The surface covered by this antibody Fv was mostly loop: a cysteine-bearing stretch of a 2Fe-2S iron-sulfur cluster-binding protein from Planktothrix, bordered by a short acidic helix and some strand residues.

Target sequence: MDLTSSDSEINSQNNTPEIPVKTATIVFAKSGKTITCTENELILDVAEREGIPIPSSCRSGNCGTCQQKLIEGQIQYNNNPDAAKDLEPGMILTCSAQAINTVVIDA

Starting Fv: VH: EVQLVESGGGLVQPGGSLRLSCSASGFDLSDYEMHWVRQVPGKGLVWISFTHPGGSGTAYADSVRGRFIISRDNAKNTLYLEMNNLRGEDTAVYYCARFRLIRLDWGQGTLVTVSS VL: DIQLTQSPDSLAVSLGERATINCKSSQSLSFSYNEQNFLNWYQQRPGQPPRLLIHWGSKRASGVPDRFSGSGFGTDFTLTITSLQAEDVAIYYCQQALSDRWTFGQGTKLEIK

Predicted structure:
């Protein structure tokens, strides 16, 4: 009876709880603020919402106006900006960067 | 190798029009904020206009607003500056520039001369 | 728009001596807690496009000799050229990159005395 194997795939997927959007924490070390957000949010958008001044221009990453120092933690880029490969060590493009777990930004 | 090559400059009468081209190579124009900057011979650099990646924003210096139109054709990897109602004070070398990591990559420039 | 004023408009300096060029901005180009200074310096030799010397107010671009240095904060920035050499004859421009409506200083012509 092969329905069990087909239904098992569907059933296991349907029985899986909806995965909540992962939370992230951004510590803006120089501003002295710790903000809880989601891993889907761009660091620049979080900073603007919370009144933390970070300059921006093109907002696609490559002009570099939004650069900030990542003190601790990891990020991922939502659009893989071409210029990221030439950043100085420790710099991130906040207009394209999403926080993973907890990050500390020198801003 | 990143290169920007301006073309389309020349002699034009006051009130006339000209369209400048900036052919980009070594990078994808669609990724970058692009600018026009001009320089009157023997004088300083003056910013003219920018366009953001994807065409989402543009801006112009007050001296050219309403007369100049910046545009891009990403398929041709080319930036344009349409210049209308030209005046003597528009006589300059026109540079295109790529804005990348707070730095400018410049073309060689093309001369526009507006004279009766 | 952010206005940049350079001083002097020109200067003549003997070989091996120091040249100092100032740039004053109509508003701050600095984020004090980040130490980010949105001020660049360019060198333009005759017949050439501008060449980046200093970015972030004080960081030398690749291939720029140590005799070039930038300093400053807020509205006041300085380009210093020590041990002046003949190839340093050029026009020097400051440029702000805080606003994408860029502005340049009027330029400072450096000559050999």
């Amino acid at each position: 009876m092969d329905l069990t194997s087909s239904d098992s795939e569907i059933n296991s997927q349907n029985n899986t709880p909806e995965i909540p959007v992962k939370t992230a924490t951004i510590v803006f070390a120089k501003s002295g603020k710790t903000i809880t957000c989601t891993e889907n949010e761009l660091i620049l958008d979080v900073a603007e919402r919370e009144g933390i001044p970070i300059p921006s221009s093109c907002r696609s990453g490559n002009c570099g106006t939004c650069q900030q120092k990542l003190i601790e933690g990891q990020i991922q880029y939502n659009n893989n900006p071409d210029a990221a490969k030439d950043l100085e060590p420790g710099m991130i493009l906040t207009c394209s960067a999403q926080a993973i777990n907890t990050v500390v930004i020198d801003a | 190798e990143v290169q920007l090559v301006e073309s389309g400059g020349g002699l034009v009468q006051p009130g006339g029009s000209l369209r400048l081209s900036c052919s980009a190579s070594g990078f994808d124009l669609s990724d970058y904020e692009m600018h026009w900057v001009r320089q009157v011979p023997g004088k300083g650099l003056v910013w003219i206009s920018f366009t953001h990646p994807g065409g989402s924003g543009t801006a112009y210096a007050d001296s050219v607003r309403g007369r100049f139109i910046i545009s891009r054709d990403n398929a041709k990897n080319t930036l344009y500056l349409e210049m209308n109602n030209l005046r003597g004070e528009d006589t300059a070398v026109y540079y295109c520039a790529r804005f990348r990591l707070i730095r400018l990559d410049w073309g060689q420039g093309t001369l526009v001369t507006v004279s009766s | 728009d952010i206005q940049l004023t350079q001083s002097p408009d020109s200067l003549a300096v003997s070989l091996g001596e120091r040249a100092t060029i100032n740039c004053k901005s109509s508003q701050s180009l600095s984020f004090s807690y980040n130490e980010q200074n949105f001020l660049n310096w360019y060198q333009q030799r005759p017949g050439q496009p501008p060449r980046l010397l200093i970015h972030w107010g004080s960081k030398r671009a690749s291939g720029v000799p140590d005799r070039f240095s930038g300093s400053g904060f807020g509205t006041d920035f300085t380009l210093t050229i020590t041990s002046l050499q003949a190839e340093d004859v050029a026009i020097y421009y400051c440029q702000q990159a805080l606003s994408d409506r860029w502005t340049f200083g009027q330029g400072t012509k450096l000559e050999i005395k």

H: and L: mark the binder's heavy and light chains, and unprefixed residues belong to the target. Numbering is sequential along each chain rather than by an antibody scheme. All structures and binding changes here were predicted by computation, not observed.

At the start, CDR-H3 made backbone hydrogen bonds to N62 and C63 through H:L101 and H:I102, while H:R100 formed a salt bridge with D86. CDR-H1 reached S57, C58, N62 and D82, and CDR-L1 spread over P53, P55 and Q68. Each step was compared with the baseline, the best design up to that point.

Step 1, the H:S56N variant, was predicted to bind about as well as the baseline. Neither serine nor asparagine at this CDR-H2 position kept a lasting contact with the target. The mutation was not kept.

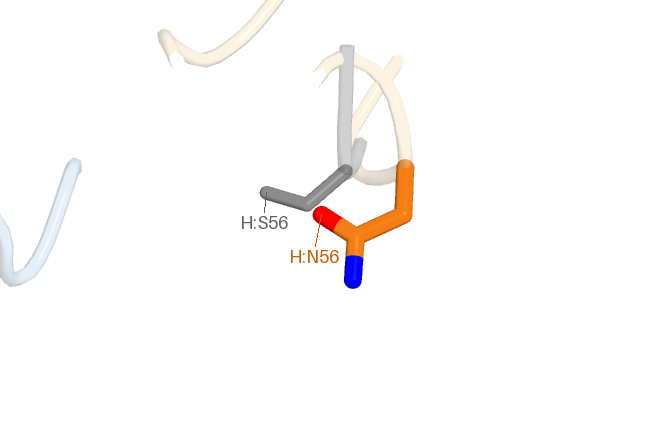
H:S56N, with the old side chain gray and the new one orange; target residues, blue in close-ups, are too distant to appear here. Only one of the repeated predictions is pictured each time, with dashes for its possible hydrogen bonds; only those that persist from model to model count as bonds in the text.

With H:F99L in step 2, the binder was expected to bind equally well. Leucine rested against C63 as the CDR-H3 phenylalanine had, suggesting that the ring was dispensable. H:R100 added a salt bridge to D82 without evident benefit, and the baseline stood.

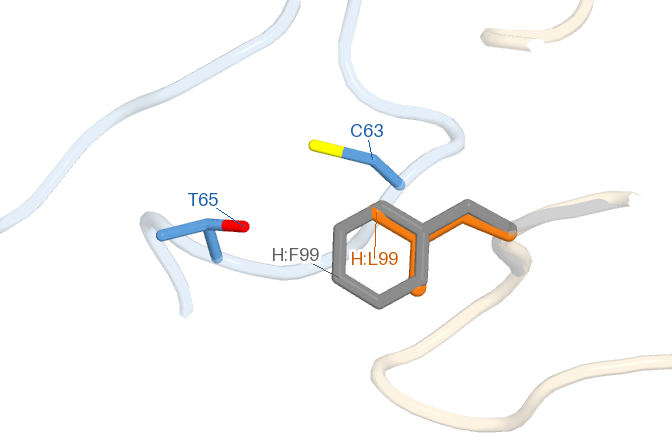
H:F99L beside C63 and T65.

For step 3, the calculations indicated that H:Y32W/H:H52N/H:F99S/H:I102V strongly disfavored complex formation. The original residues, spread over all three heavy-chain CDRs, had contacted C58, N62 through T65, and D82. The variant could not be placed reliably on the target, and no single mutation could be blamed.

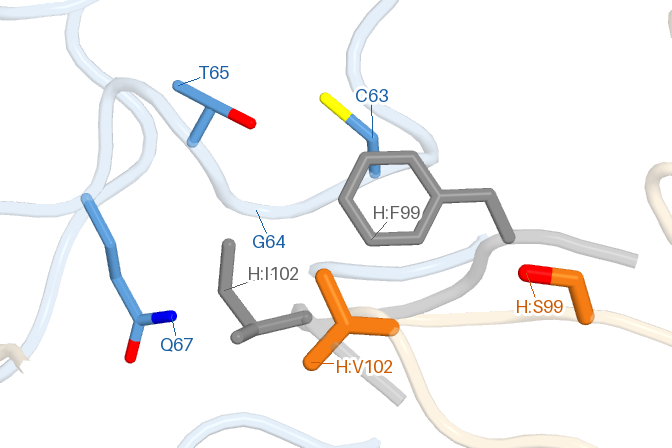
H:I102V and H:F99S with C63, G64, T65 and Q67.

Step 4 was H:Y32H/L:F38D; predicted affinity decreased relative to the baseline. Histidine in CDR-H1 still lay against N62 but lost tyrosine's hydrogen bond to D82. In CDR-L1, phenylalanine had covered P55 and T65, whereas aspartate, a poor partner for nonpolar surface, only grazed P55. Other light-chain contacts with Q68, P55 and S57 also went, apparently outweighing new ones with D82 and Q67.

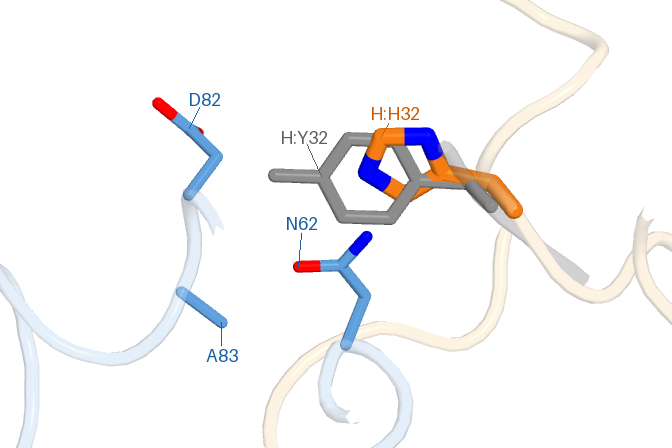
H:Y32H near N62, D82 and A83.

After H:L101I in step 5, the modelled interface was far less stable. Leucine had fitted against A83 and D86 while its backbone bonded to N62 and C63, and isoleucine gave no dependable binding geometry. Since the two are isomers, shape was the likely problem: branching next to the backbone may have disturbed those hydrogen bonds or the fit against the helix.

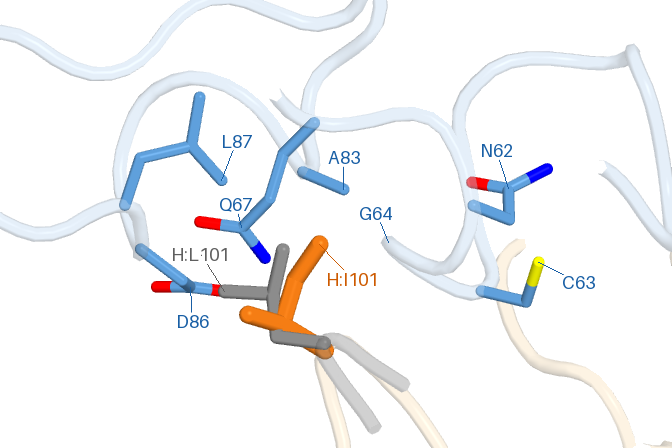
H:L101I among N62, C63, A83, D86 and L87.

Step 6, the H:Y32R/H:L101Q variant, was predicted to bind much less avidly than the baseline. No trustworthy complex emerged. A polar amide may have suited leucine's place against A83 poorly, although replacing the tyrosine that contacted N62 and D82 could also have contributed.

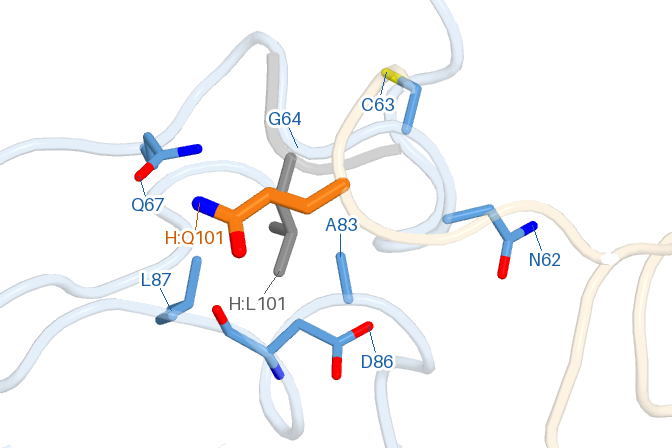
H:L101Q among N62, C63, A83, D86 and L87.

With H:E33V in step 7, binding was expected to stay about the same, so the baseline held. Valine kept the CDR-H1 contact with C58 but could not hydrogen-bond to S57, and H:P53 lost touch with C58. The glutamate's hydrogen bond therefore seemed to be worth little.

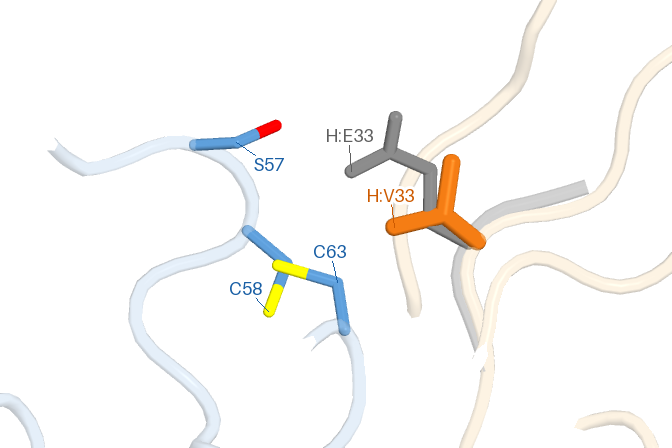
H:E33V next to S57, C58 and C63.

In step 8, the calculations indicated that L:A97I favored complex formation, and it entered the baseline. The CDR-L3 alanine had only brushed T65, and isoleucine made no persistent target contact, so the contacts did not explain the gain.

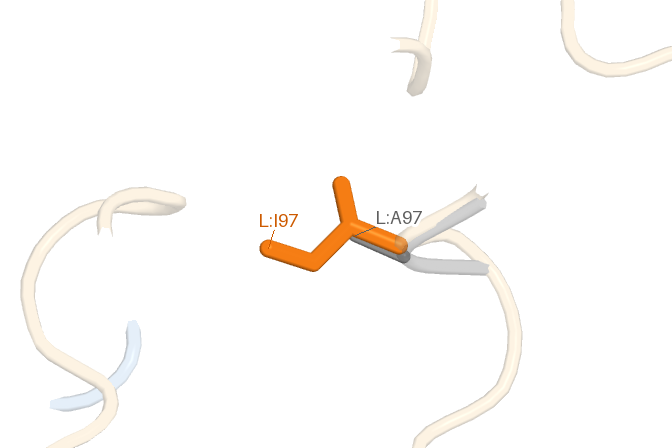
L:A97I, with no target residue near enough to draw.

Step 9 was H:I102T/L:S30T; computed affinity increased, and both mutations were carried forward. H:T102 kept the backbone bond to C63 and the packing against G64 but gave up T65. A smaller, more polar side chain may have suited this loop, though neither mutation was tested alone. L:30 stayed off the target before and after, yet nearby L:Y33 gained contacts with S31 and I52, and L:N34 regained its hydrogen bond to Q68. The bond from L:D100 to S57 was lost.

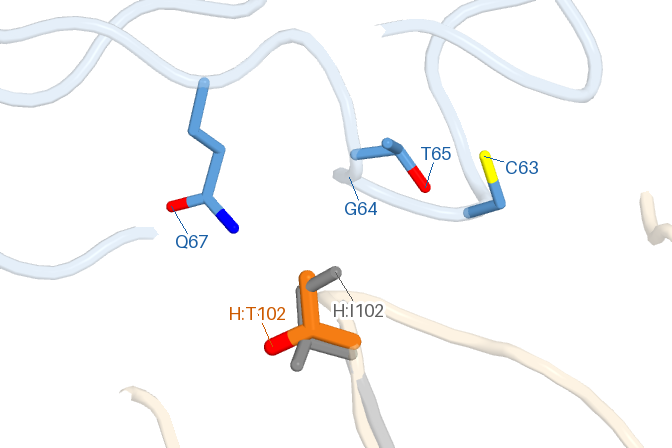
H:I102T alongside C63, G64, T65 and Q67.

After H:S56N was retried in step 10, the modelled interface was about as stable as before. Again neither side chain engaged the target, and serine stayed.

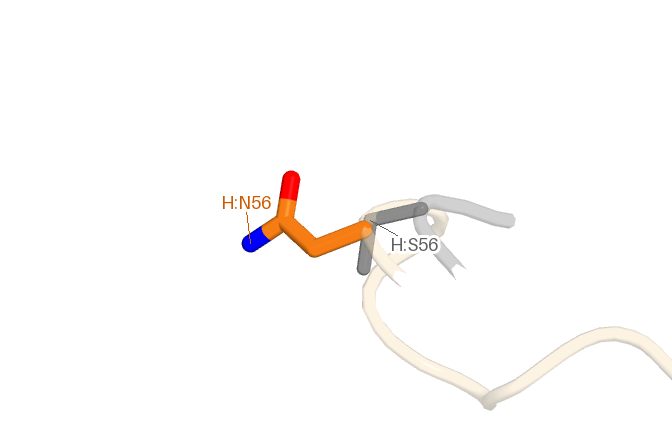
H:S56N, with no target residue within drawing range.

Step 11, the H:D31K/H:E33T variant, was predicted to bind about as well as the baseline and was not adopted. Lysine kept the backbone bond to N62 and lay against D82, removing a close pairing of negative charges. Threonine lost glutamate's hydrogen bonds to S57 and the C58 backbone, while L:D100 recovered S57. Gains and losses may have cancelled, or all been small.

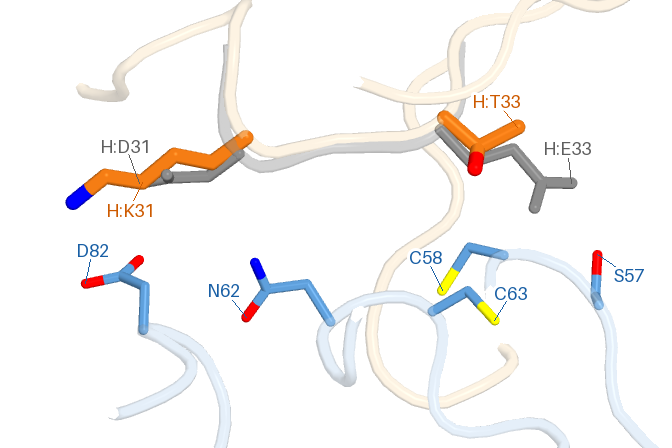
H:D31K/H:E33T with S57, C58, N62 and D82.

With H:R100K/H:L101I in step 12, the binder was expected to bind far worse. Both original residues had leaned on the helix at A83 and D86, and the variant found no convincing orientation. H:L101I had been similarly damaging alone, so it may have sufficed here.

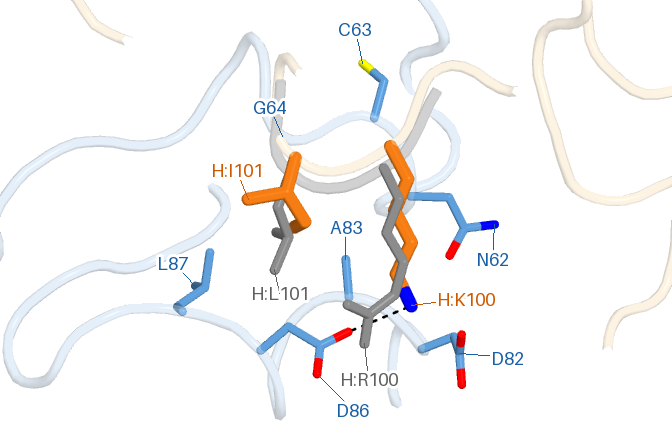
H:R100K/H:L101I near N62, C63, A83 and D86.

For step 13, the calculations indicated that H:E33A/H:R100Q strongly disfavored complex formation. The structure was too uncertain to read, but neutral glutamine could not have preserved the salt bridge to D86. Because H:33 had tolerated other small residues, losing the arginine was the likelier cause.

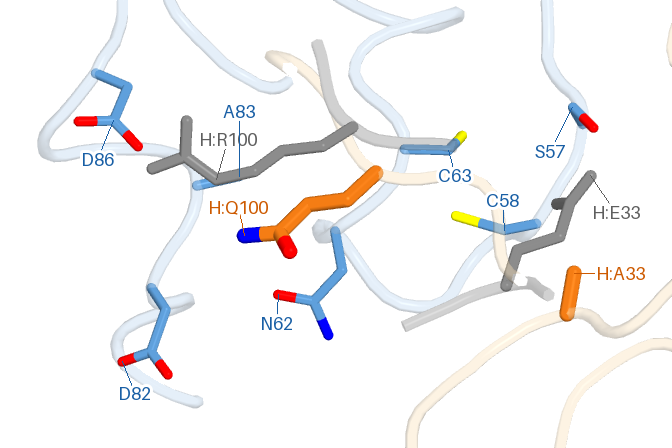
H:E33A/H:R100Q with S57, C58, A83 and D86.

Step 14 was H:R100K/L:N34Q; predicted affinity fell below the baseline's. Lysine retained the helix packing and the D86 salt bridge, with its charge close to that of K85. In CDR-L1, glutamine lost asparagine's hydrogen bonds to Q68 and the D106 backbone, perhaps because it was one methylene too long. Either mutation could have been responsible.

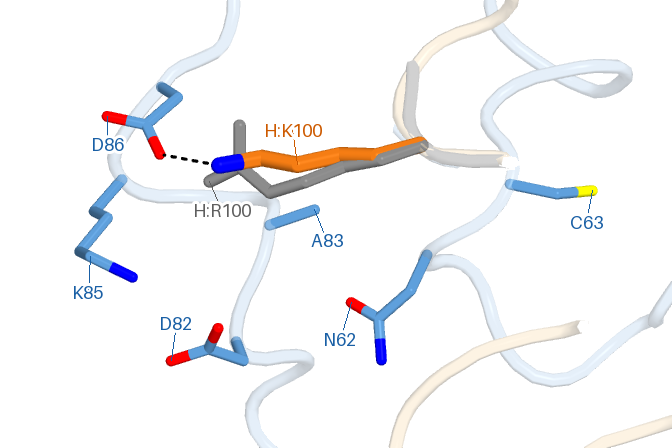
H:R100K beside D82, A83, K85 and D86.

After H:Y32Q/H:E33V/H:R100H/L:Q36T in step 15, the modelled interface was much less stable, and no reliable arrangement was obtained. The replaced residues had bonded to D82, S57, C58, D86, Q67 and Q68. Histidine, short and mostly uncharged, was probably a poor partner for D86, but its effect was not isolated.

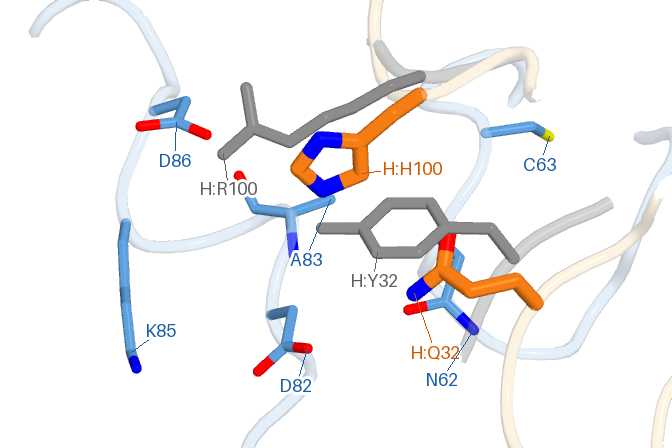
H:R100H and H:Y32Q near N62, D82, A83 and D86.

Step 16, the H:Y32W/H:R100I variant, was predicted to bind far less avidly than the baseline. Tryptophan contacted N62 and A83 but made no hydrogen bond to D82. Isoleucine left the helix and merely skimmed N62 and C63. Losing these polar links to the acidic helix plausibly outweighed a new bond from H:H52 to the S57 backbone.

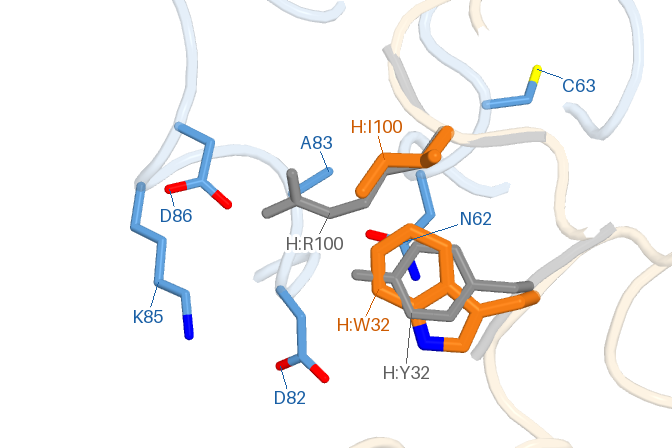
H:Y32W/H:R100I with N62, C63, D82, A83 and D86.

With H:D31K/H:E33T/L:F31L/L:W102L in step 17, the binder was expected to bind better, and all four mutations were kept. H:K31 turned a like-charge pairing into a salt bridge with D82, although H:Y32 lost its bond there and H:T33 only grazed C58 and C63. L:L31 held P55 but released P53 and I54, while L:Y33 gained a hydrogen bond to the P53 backbone. L:102, in CDR-L3, had no lasting target contact as either residue. Since the heavy-chain pair had been neutral in step 11, the gain probably needed at least one light-chain mutation.

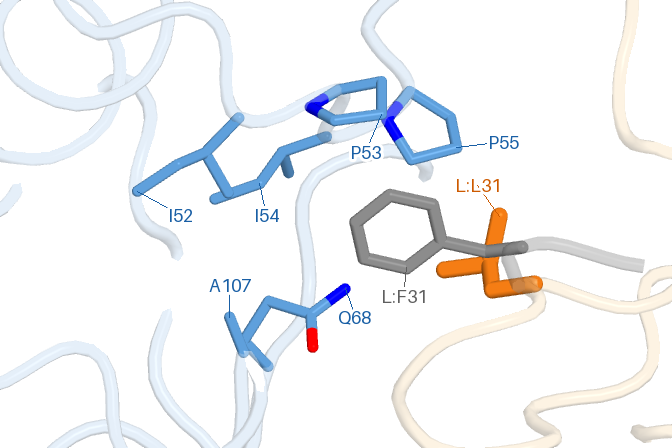
L:F31L beside I52, P53, I54 and P55.

The best design overall thus carried H:D31K/H:E33T/H:I102T/L:S30T/L:F31L/L:A97I/L:W102L. It was predicted to bind far better than the starting Fv, with a confidently modelled interface.

Final Fv: VH: EVQLVESGGGLVQPGGSLRLSCSASGFDLSKYTMHWVRQVPGKGLVWISFTHPGGSGTAYADSVRGRFIISRDNAKNTLYLEMNNLRGEDTAVYYCARFRLTRLDWGQGTLVTVSS VL: DIQLTQSPDSLAVSLGERATINCKSSQSLTLSYNEQNFLNWYQQRPGQPPRLLIHWGSKRASGVPDRFSGSGFGTDFTLTITSLQAEDVAIYYCQQILSDRLTFGQGTKLEIK

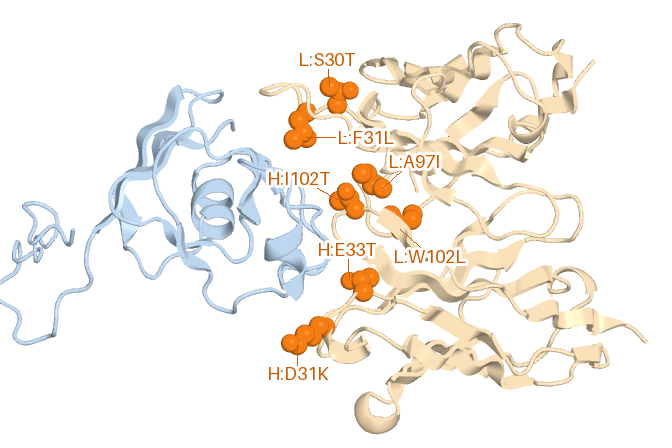
The whole final complex, with the target pale blue, the binder pale orange and the mutated side chains as orange spheres.

For this target, the predictions favored a CDR-H3 linking the cysteine-bearing loop to the acidic helix. That meant arginine at H:100 for D86, leucine at H:101 against A83, D86 and L87, and backbone hydrogen bonds from H:101 and H:102 to the loop. Threonine served at H:102, and either phenylalanine or leucine at H:99. Around this core, the favored design had lysine at H:31 facing D82, tyrosine at H:32 on N62 and histidine at H:52 against S57 and C58, while H:33 and H:56 tolerated some change.

On the light chain, the models favored nonpolar or aromatic residues at L:31, L:33, L:38 and L:98 over P53 and P55, the amides of L:N34 and L:Q36 toward Q68, and isoleucine at L:97. L:W56 on Q67 and a salt bridge from L:K59 to E88 completed the rim.

The clearest thing to avoid was isoleucine at H:101. Every variant replacing H:R100 or H:Y32 was also predicted to bind worse, as were those with aspartate at L:38 or glutamine at L:34, though those changes were only tested alongside others.